How does a helical binder grip a sheet where greasy side chains lie among histidines, with acidic loops at the margins? That is the problem posed by this site on S-adenosylmethionine decarboxylase proenzyme from Pseudomonadota. All structures and binding effects here are computed, not measured.

The target sequence: MDDAKRDPGPTTPTVAVPAFAPGLHLLADFWDCRGLRDAEGIERALRKAADACGATVLAVTLHGFGDTGGITGVALLAESHISIHTWPETGYAALDIFMCGRCDPRRAVPVLETHFAPGRVTVSEHRRG

The starting 72-residue minibinder, which meets the site with two helices: SKERLEWILDEAMEHMRALYGEARAAAGGGDPEAQEREDREFEEFMDKLSKDMTKAIKEYLEREADDDDDDS

Computed backbone of the complex, before any changes:
């Protein structure tokens, strides 16, 4: 057991945070994932994650890079977006979950964890607006 | 509203560029020609994304307008 825990943690502003935020932005890092080349599966996972947050999906656009099979894409929602980049060569996925209004982006994280089965997860929360 | 959806699209595109830039920095160097191909592929994707999502926003707003006009 020798891994250094030198994650400095999320840096939050010192200003007062309101009881509700107009937008909540989650940056999620998933390590040791599966399914990082599977565009069809990733689309299903993004749609399920949006449903868990109560968000309406307008469109999902994904692209697979020819050299690595990595997937990049966006689920555009009526209230927000979810974006993803995957790096199958390192087992890493970066997710950006931004939601406004009554949608709670934190509900997306368990759905995405179930799909990608990451060995390690970090999530940072940031208020926007 | 149209302005809110356009703002959300702009935010998504900005975040996509930031994620791609971080991934490029994290991957480090390598073959410069492969990096240029990947950058071009990404820019082509971003252009297509903008067009596809703008169309999706328009279609969504048209459906809301139709629902308002259908008084049943």
């Amino acid at each position: 057991m020798d891994d250094a825990k030198r994650d400095p943690g999320p840096t939050t502003p010192t200003v007062a945070v309101p009881a509700f935020a107009p937008g909540l932005h989650l940056l999620a890092d998933f390590w040791d994932c599966r399914g990082l080349r599977d565009a069809e599966g990733i689309e299903r996972a993004l749609r399920k994650a949006a449903d868990a947050c109560g968000a309406t999906v307008l469109a999902v656009t994904l692209h697979g890079f020819g050299d690595t099979g990595g997937i990049t894409g966006v689920a555009l929602l009526a209230e927000s977006h979810i974006s993803i980049h995957t790096w199958p060569e390192t087992g890493y996925a970066a997710l950006d979950i931004f939601m406004c209004g009554r949608c709670d982006p934190r509900r997306a994280v368990p759905v995405l964890e179930t799909h990608f089965a990451p060995g390690r997860v970090t999530v940072s929360e940031h208020r926007r607006g | 509203s149209k302005e809110r959806l356009e703002w959300i699209l702009d935010e998504a595109m900005e975040h996509m560029r930031a994620l791609y830039g971080e991934a490029r920095a994290a991957a480090g160097g390598g073959d410069p020609e492969a990096q240029e191909r990947e950058d071009r592929e990404f820019e082509e994707f971003m252009d297509k994304l903008s067009k596809d999502m703008t169309k999706a926003i328009k279609e969504y707003l048209e459906r809301e307008a139709d629902d308002d006009d259908d008084d049943s």

Each design applies edits to the best binder so far, called the parent, and is compared with it.

What does Arg37Ser/Phe42Met do? The design scores below the parent and is dropped. On the second helix, Arg37 forms a salt bridge with target Asp67, while Phe42 rests against target Phe65 and His85. Losing the charge or the ring could be responsible, but the edited binder cannot be placed reliably.

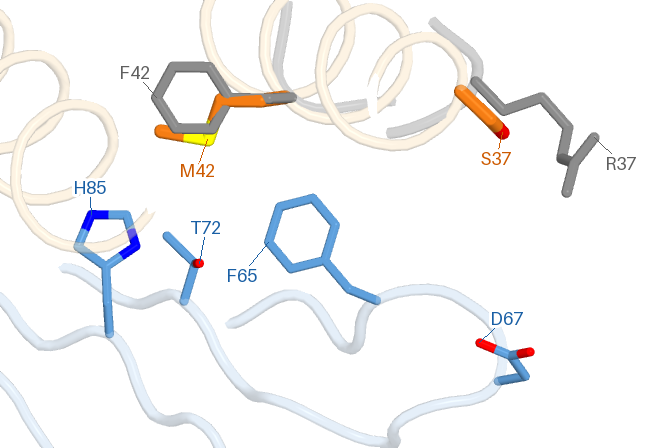
Arg37Ser/Phe42Met near target Phe65, Asp67 and His85, with old side chains gray, new ones orange and target residues blue. Dashes in these pictures mark polar contacts in a single prediction; the discussion ignores those that don't recur across predictions.

How does Trp7Ile/Phe45Ser fare? It scores about level, and the parent stays. Ile7 gives up tryptophan's contact with target Phe98. Ser45 trades packing against target Thr61, His63 and Thr72 for a hydrogen bond to the target's Gly64 backbone. Contacts also come and go elsewhere, so gains may offset losses.

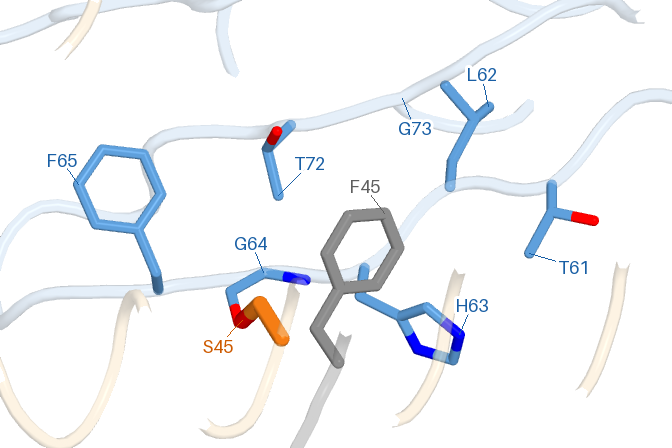
Phe45Ser beside target Thr61, His63, Gly64 and Thr72.

What follows from Arg4Phe/Trp7Phe? Predicted binding is essentially unchanged, and neither edit is kept. Arg4 only grazes the target, whereas Phe4 meets target Glu79 and Cys100. Position 7 switches from target Phe98 to Phe20. This rearranged packing brings no evident net benefit.

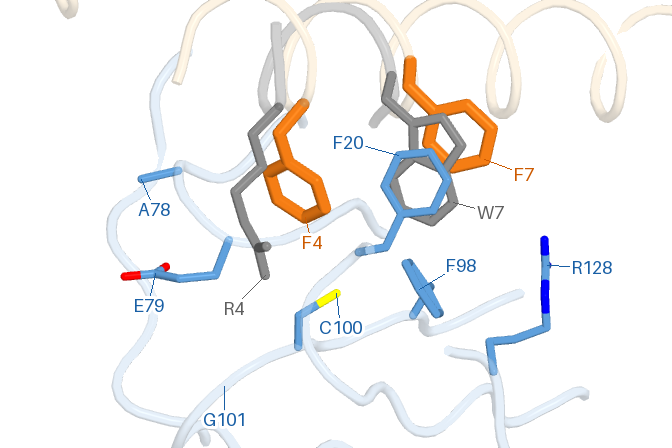
Arg4Phe/Trp7Phe with target Phe20, Glu79, Phe98 and Cys100.

How does Ala12Ser/Leu49Gln compare? The predicted effect is negative, so the parent stands. Ala12 lies against target His81, and Leu49 against target Thr61 and Val74. Both replacements add polar groups that may be costly to bury, though there is no dependable model of the new complex to confirm this.

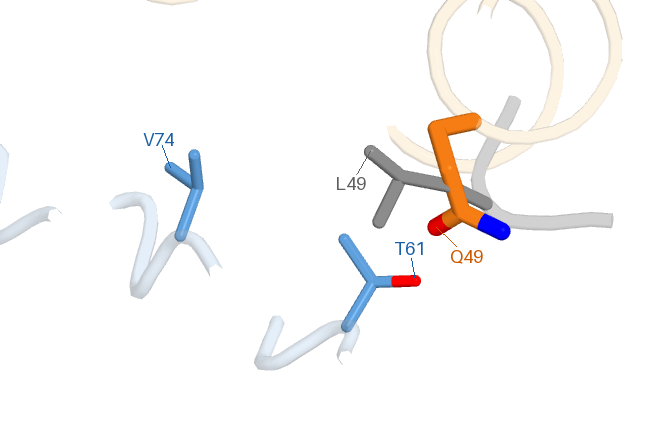
Leu49Gln next to target Thr61 and Val74.

What happens with Phe45Met/Asp52Asn? The pair is predicted to diminish binding and is discarded. Phe45 covers target Thr61, His63 and Thr72, while Asp52 just brushes that same Thr61. Flexible methionine may replace the ring poorly, but the new contacts are uncertain, and the earlier Ser45 design shows that the ring is not always required.

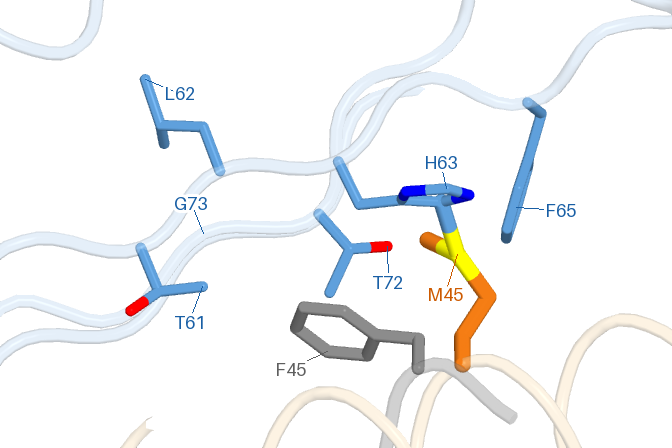
Phe45Met among target Thr61, His63 and Thr72.

Where does Glu41Arg/Met53Ile land? It scores below the parent and goes no further. Glu41 hydrogen-bonds to the target's His63 and Gly66 backbone, and Met53 touches target Ala59, Val74 and Leu76. Reversing a charge or introducing a branched side chain could disturb these contacts; the resulting pose is too uncertain to tell.

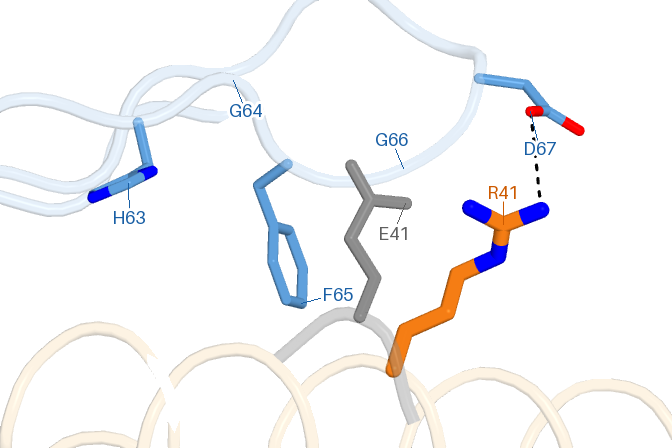
Glu41Arg facing target His63, Phe65 and Gly66.

What is the effect of Leu19Ile/Glu41Gln? This design is expected to be a weaker binder and is set aside. Leu19 contacts target His85, and Glu41 is hydrogen-bonded as before, but no reliable arrangement emerges for their replacements. Both designs that replace Glu41 fall behind, hinting that its carboxylate matters, although neither isolates it.

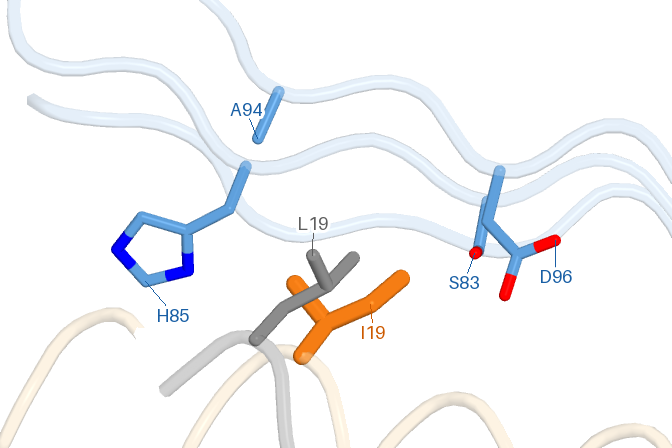
Leu19Ile near target Ser83, His85 and Asp96.

What does Trp7Arg do alone? The modelled interface improves, and this design becomes the parent. Trp7, on the first helix, leans on target Phe98, whereas Arg7 lies against target Phe20. Binder Leu19 also gains target Leu95 and Asp96, while some other packing is lost. No salt bridge appears for Arg7, so the benefit may come from a resettling of the helix.

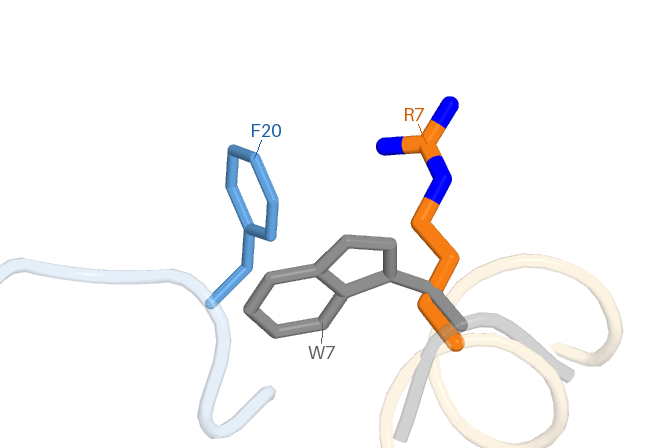
Trp7Arg beside target Phe20, with the old binder overlaid on the new pose.

How does Ala12Val turn out? It scores far below the parent and is rejected. Alanine's methyl group sits against target His81, and with valine the binder finds no convincing placement. Valine may be too bulky for this spot, and its branching also suits helices less well.

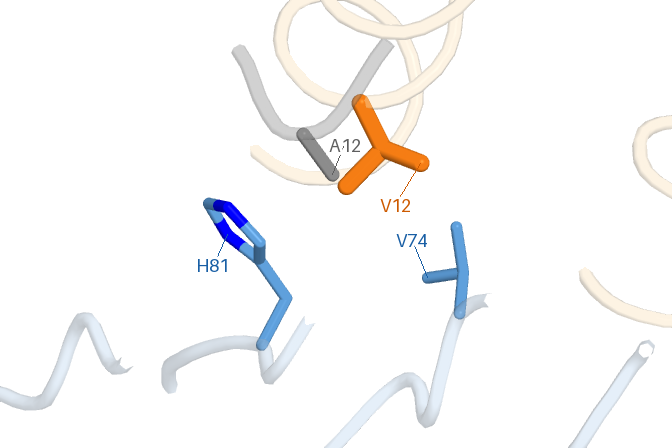
Ala12Val with target Val74 and His81.

What comes of Ala23Gln/Phe45Trp? The modelled interface deteriorates sharply, leaving the parent in place. Gln23 keeps alanine's contact with target Trp87 but loses target Tyr92. Trp45 retains the target's His63, Thr72 and Gly73 but loses its Thr61 and Leu62. Binder Met16 and Leu19 also shed contacts, suggesting that added bulk displaces the helices.

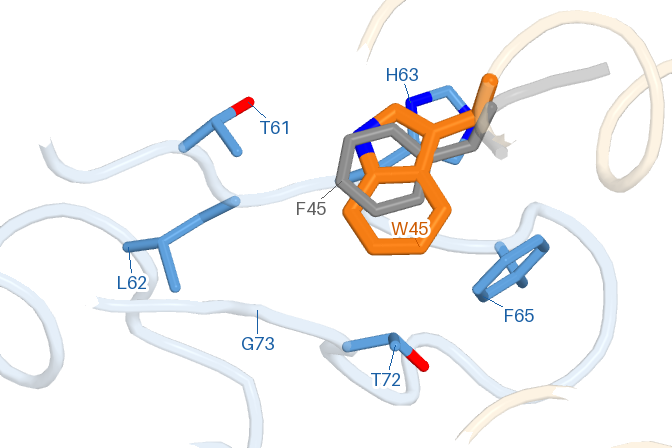
Phe45Trp over target Thr61, His63, Thr72 and Gly73.

How does Met53Ser/Glu64Met perform? It scores above the parent, and both edits are carried forward. Met53 packs against target Ala59 and Leu76, while Ser53 scarcely reaches the latter. Binder position 64 has no lasting contact before or after. Elsewhere, binder Leu19 gains target Ile84 and binder Lys48 gains target Thr61, but a salt bridge to target Arg128 disappears. The contacts do not clearly explain the gain.

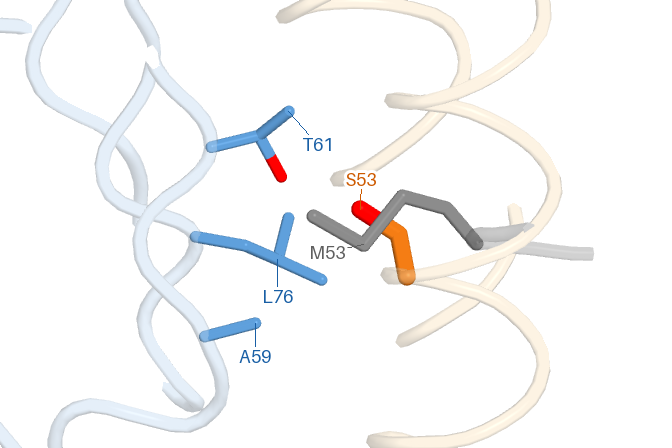
Met53Ser near target Ala59, Thr61 and Leu76.

What about Glu11Ser/Leu49Met? The predicted effect is negative, and the edits are dropped. Glu11 packs against target Phe98, whereas the shorter serine only skims target His81. Met49 keeps leucine's partners, target Thr61 and Val74. Either lost reach at position 11 or extra flexibility at position 49 could account for the decline.

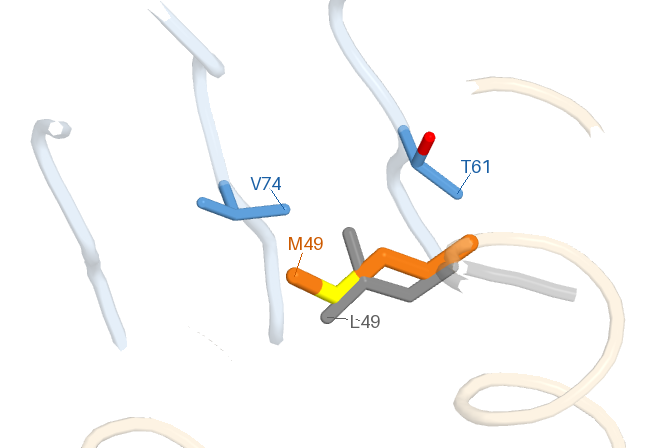
Leu49Met against target Thr61 and Val74.

What does Leu19Trp/Glu38Phe change? The pair is predicted to boost binding and joins the parent. Position 19 moves from target Ser83 and Ile84 to the rings of target His85 and Trp87. Phe38 keeps glutamate's contact with target Phe65 and adds target Gly66. Aromatic packing plausibly outweighs the loss of a salt bridge to target Asp67 and a hydrogen bond to target His63, though neither edit can be credited alone.

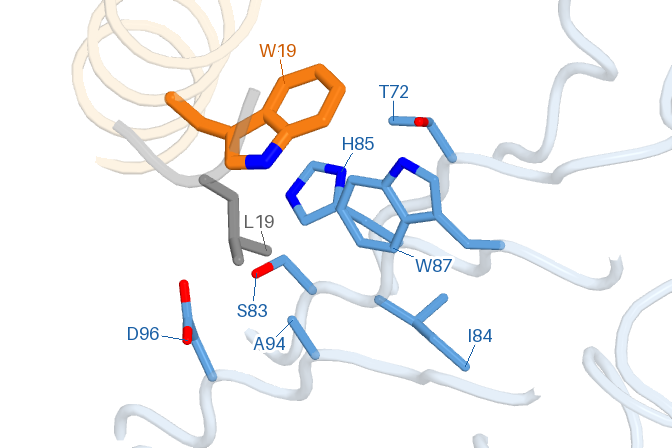
Leu19Trp among target Ser83, Ile84, His85 and Trp87.

How does Ala23Glu/Ala27Arg compare? The design is expected to be a stronger binder and takes over as parent. Neither alanine holds a steady contact at this stage. Glu23 only grazes target Trp87, but Arg27 forms a salt bridge with target Asp67, and binder Trp19 gains target Phe65. Pairing with the acidic loop again is a likely reason, although the edits are not tested separately.

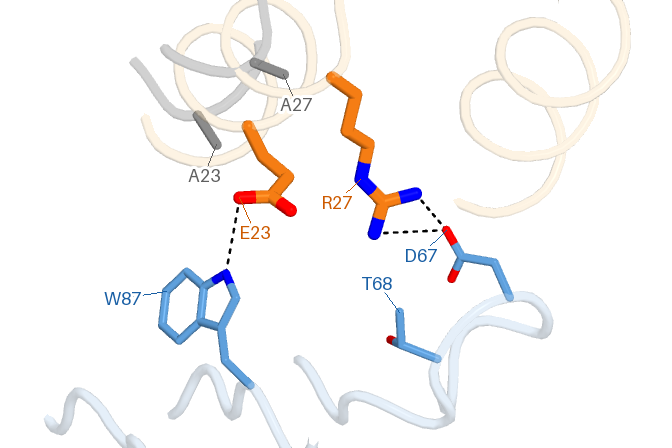
Ala23Glu/Ala27Arg with target Asp67, Thr68 and Trp87.

What results from Lys48Arg? The predicted effect is neutral, so lysine stays. Both side chains lie on target Thr61, and arginine adds a hydrogen bond to the target's Leu62 backbone. Binder Glu41 also regains its bond to target His63. These bonds may do little more than replace bonds to water.

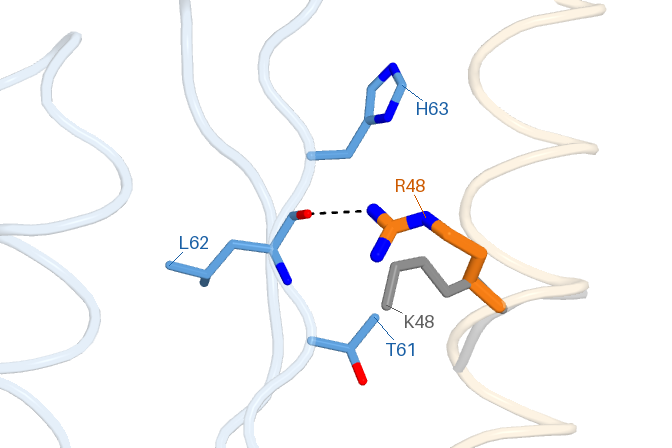
Lys48Arg alongside target Thr61, Leu62 and His63.

How does Met16Phe fare? It is predicted to diminish binding greatly and is not kept. Met16 rests on target Val74 and His85; phenylalanine keeps both and adds target Thr72, Gly73 and Ser83. However, binder Leu9 loses target Leu76, and binder Ala12 and His15 lose their packing and hydrogen bond, respectively, with target His81. The rigid ring may lever that stretch of helix away.

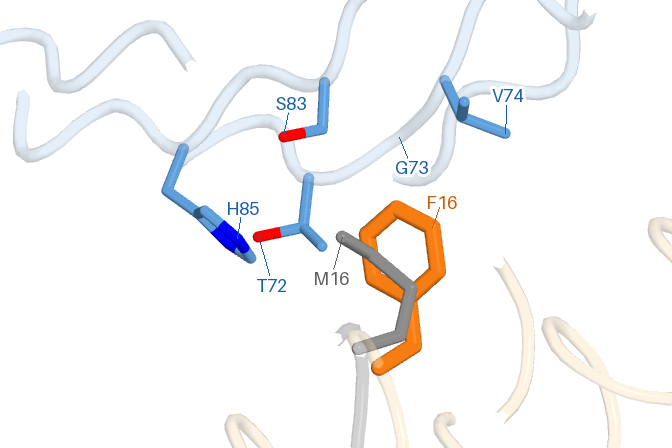
Met16Phe amid target Thr72, Gly73, Val74, Ser83 and His85.

The best design overall carries Trp7Arg/Leu19Trp/Ala23Glu/Ala27Arg/Glu38Phe/Met53Ser/Glu64Met. It scores far above the start, and its interface is modelled with confidence.

Its sequence: SKERLERILDEAMEHMRAWYGEERAARGGGDPEAQERFDREFEEFMDKLSKDSTKAIKEYLERMADDDDDDS

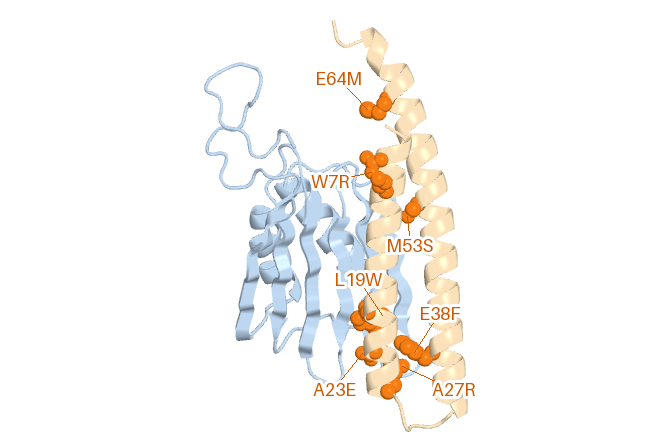
The whole final complex, with the target pale blue, the binder pale orange and side chains that differ from the start as orange spheres.

What, then, does this target want? On the binder's first helix, the predictions favor small Ala12 against target His81, which also hydrogen-bonds to binder His15, and flexible Met16 over target Val74 and His85. They prefer arginine to tryptophan at position 7. From paired edits, they also favor aromatic Trp19 and Phe38 around target Phe65, with the tryptophan reaching target His85, and positive Arg27 opposite target Asp67.

On the second helix, the predictions support keeping acidic Glu41 by target His63 and Gly66, and nonpolar Phe45 and Leu49 across target Thr61, Thr72 and Val74, though this evidence also comes from pairs. They argue most clearly against valine at binder position 12, phenylalanine at 16, and enlarging 23 and 45 together. Extra contacts at one position appear to be a poor trade when the neighboring helix loses its fit.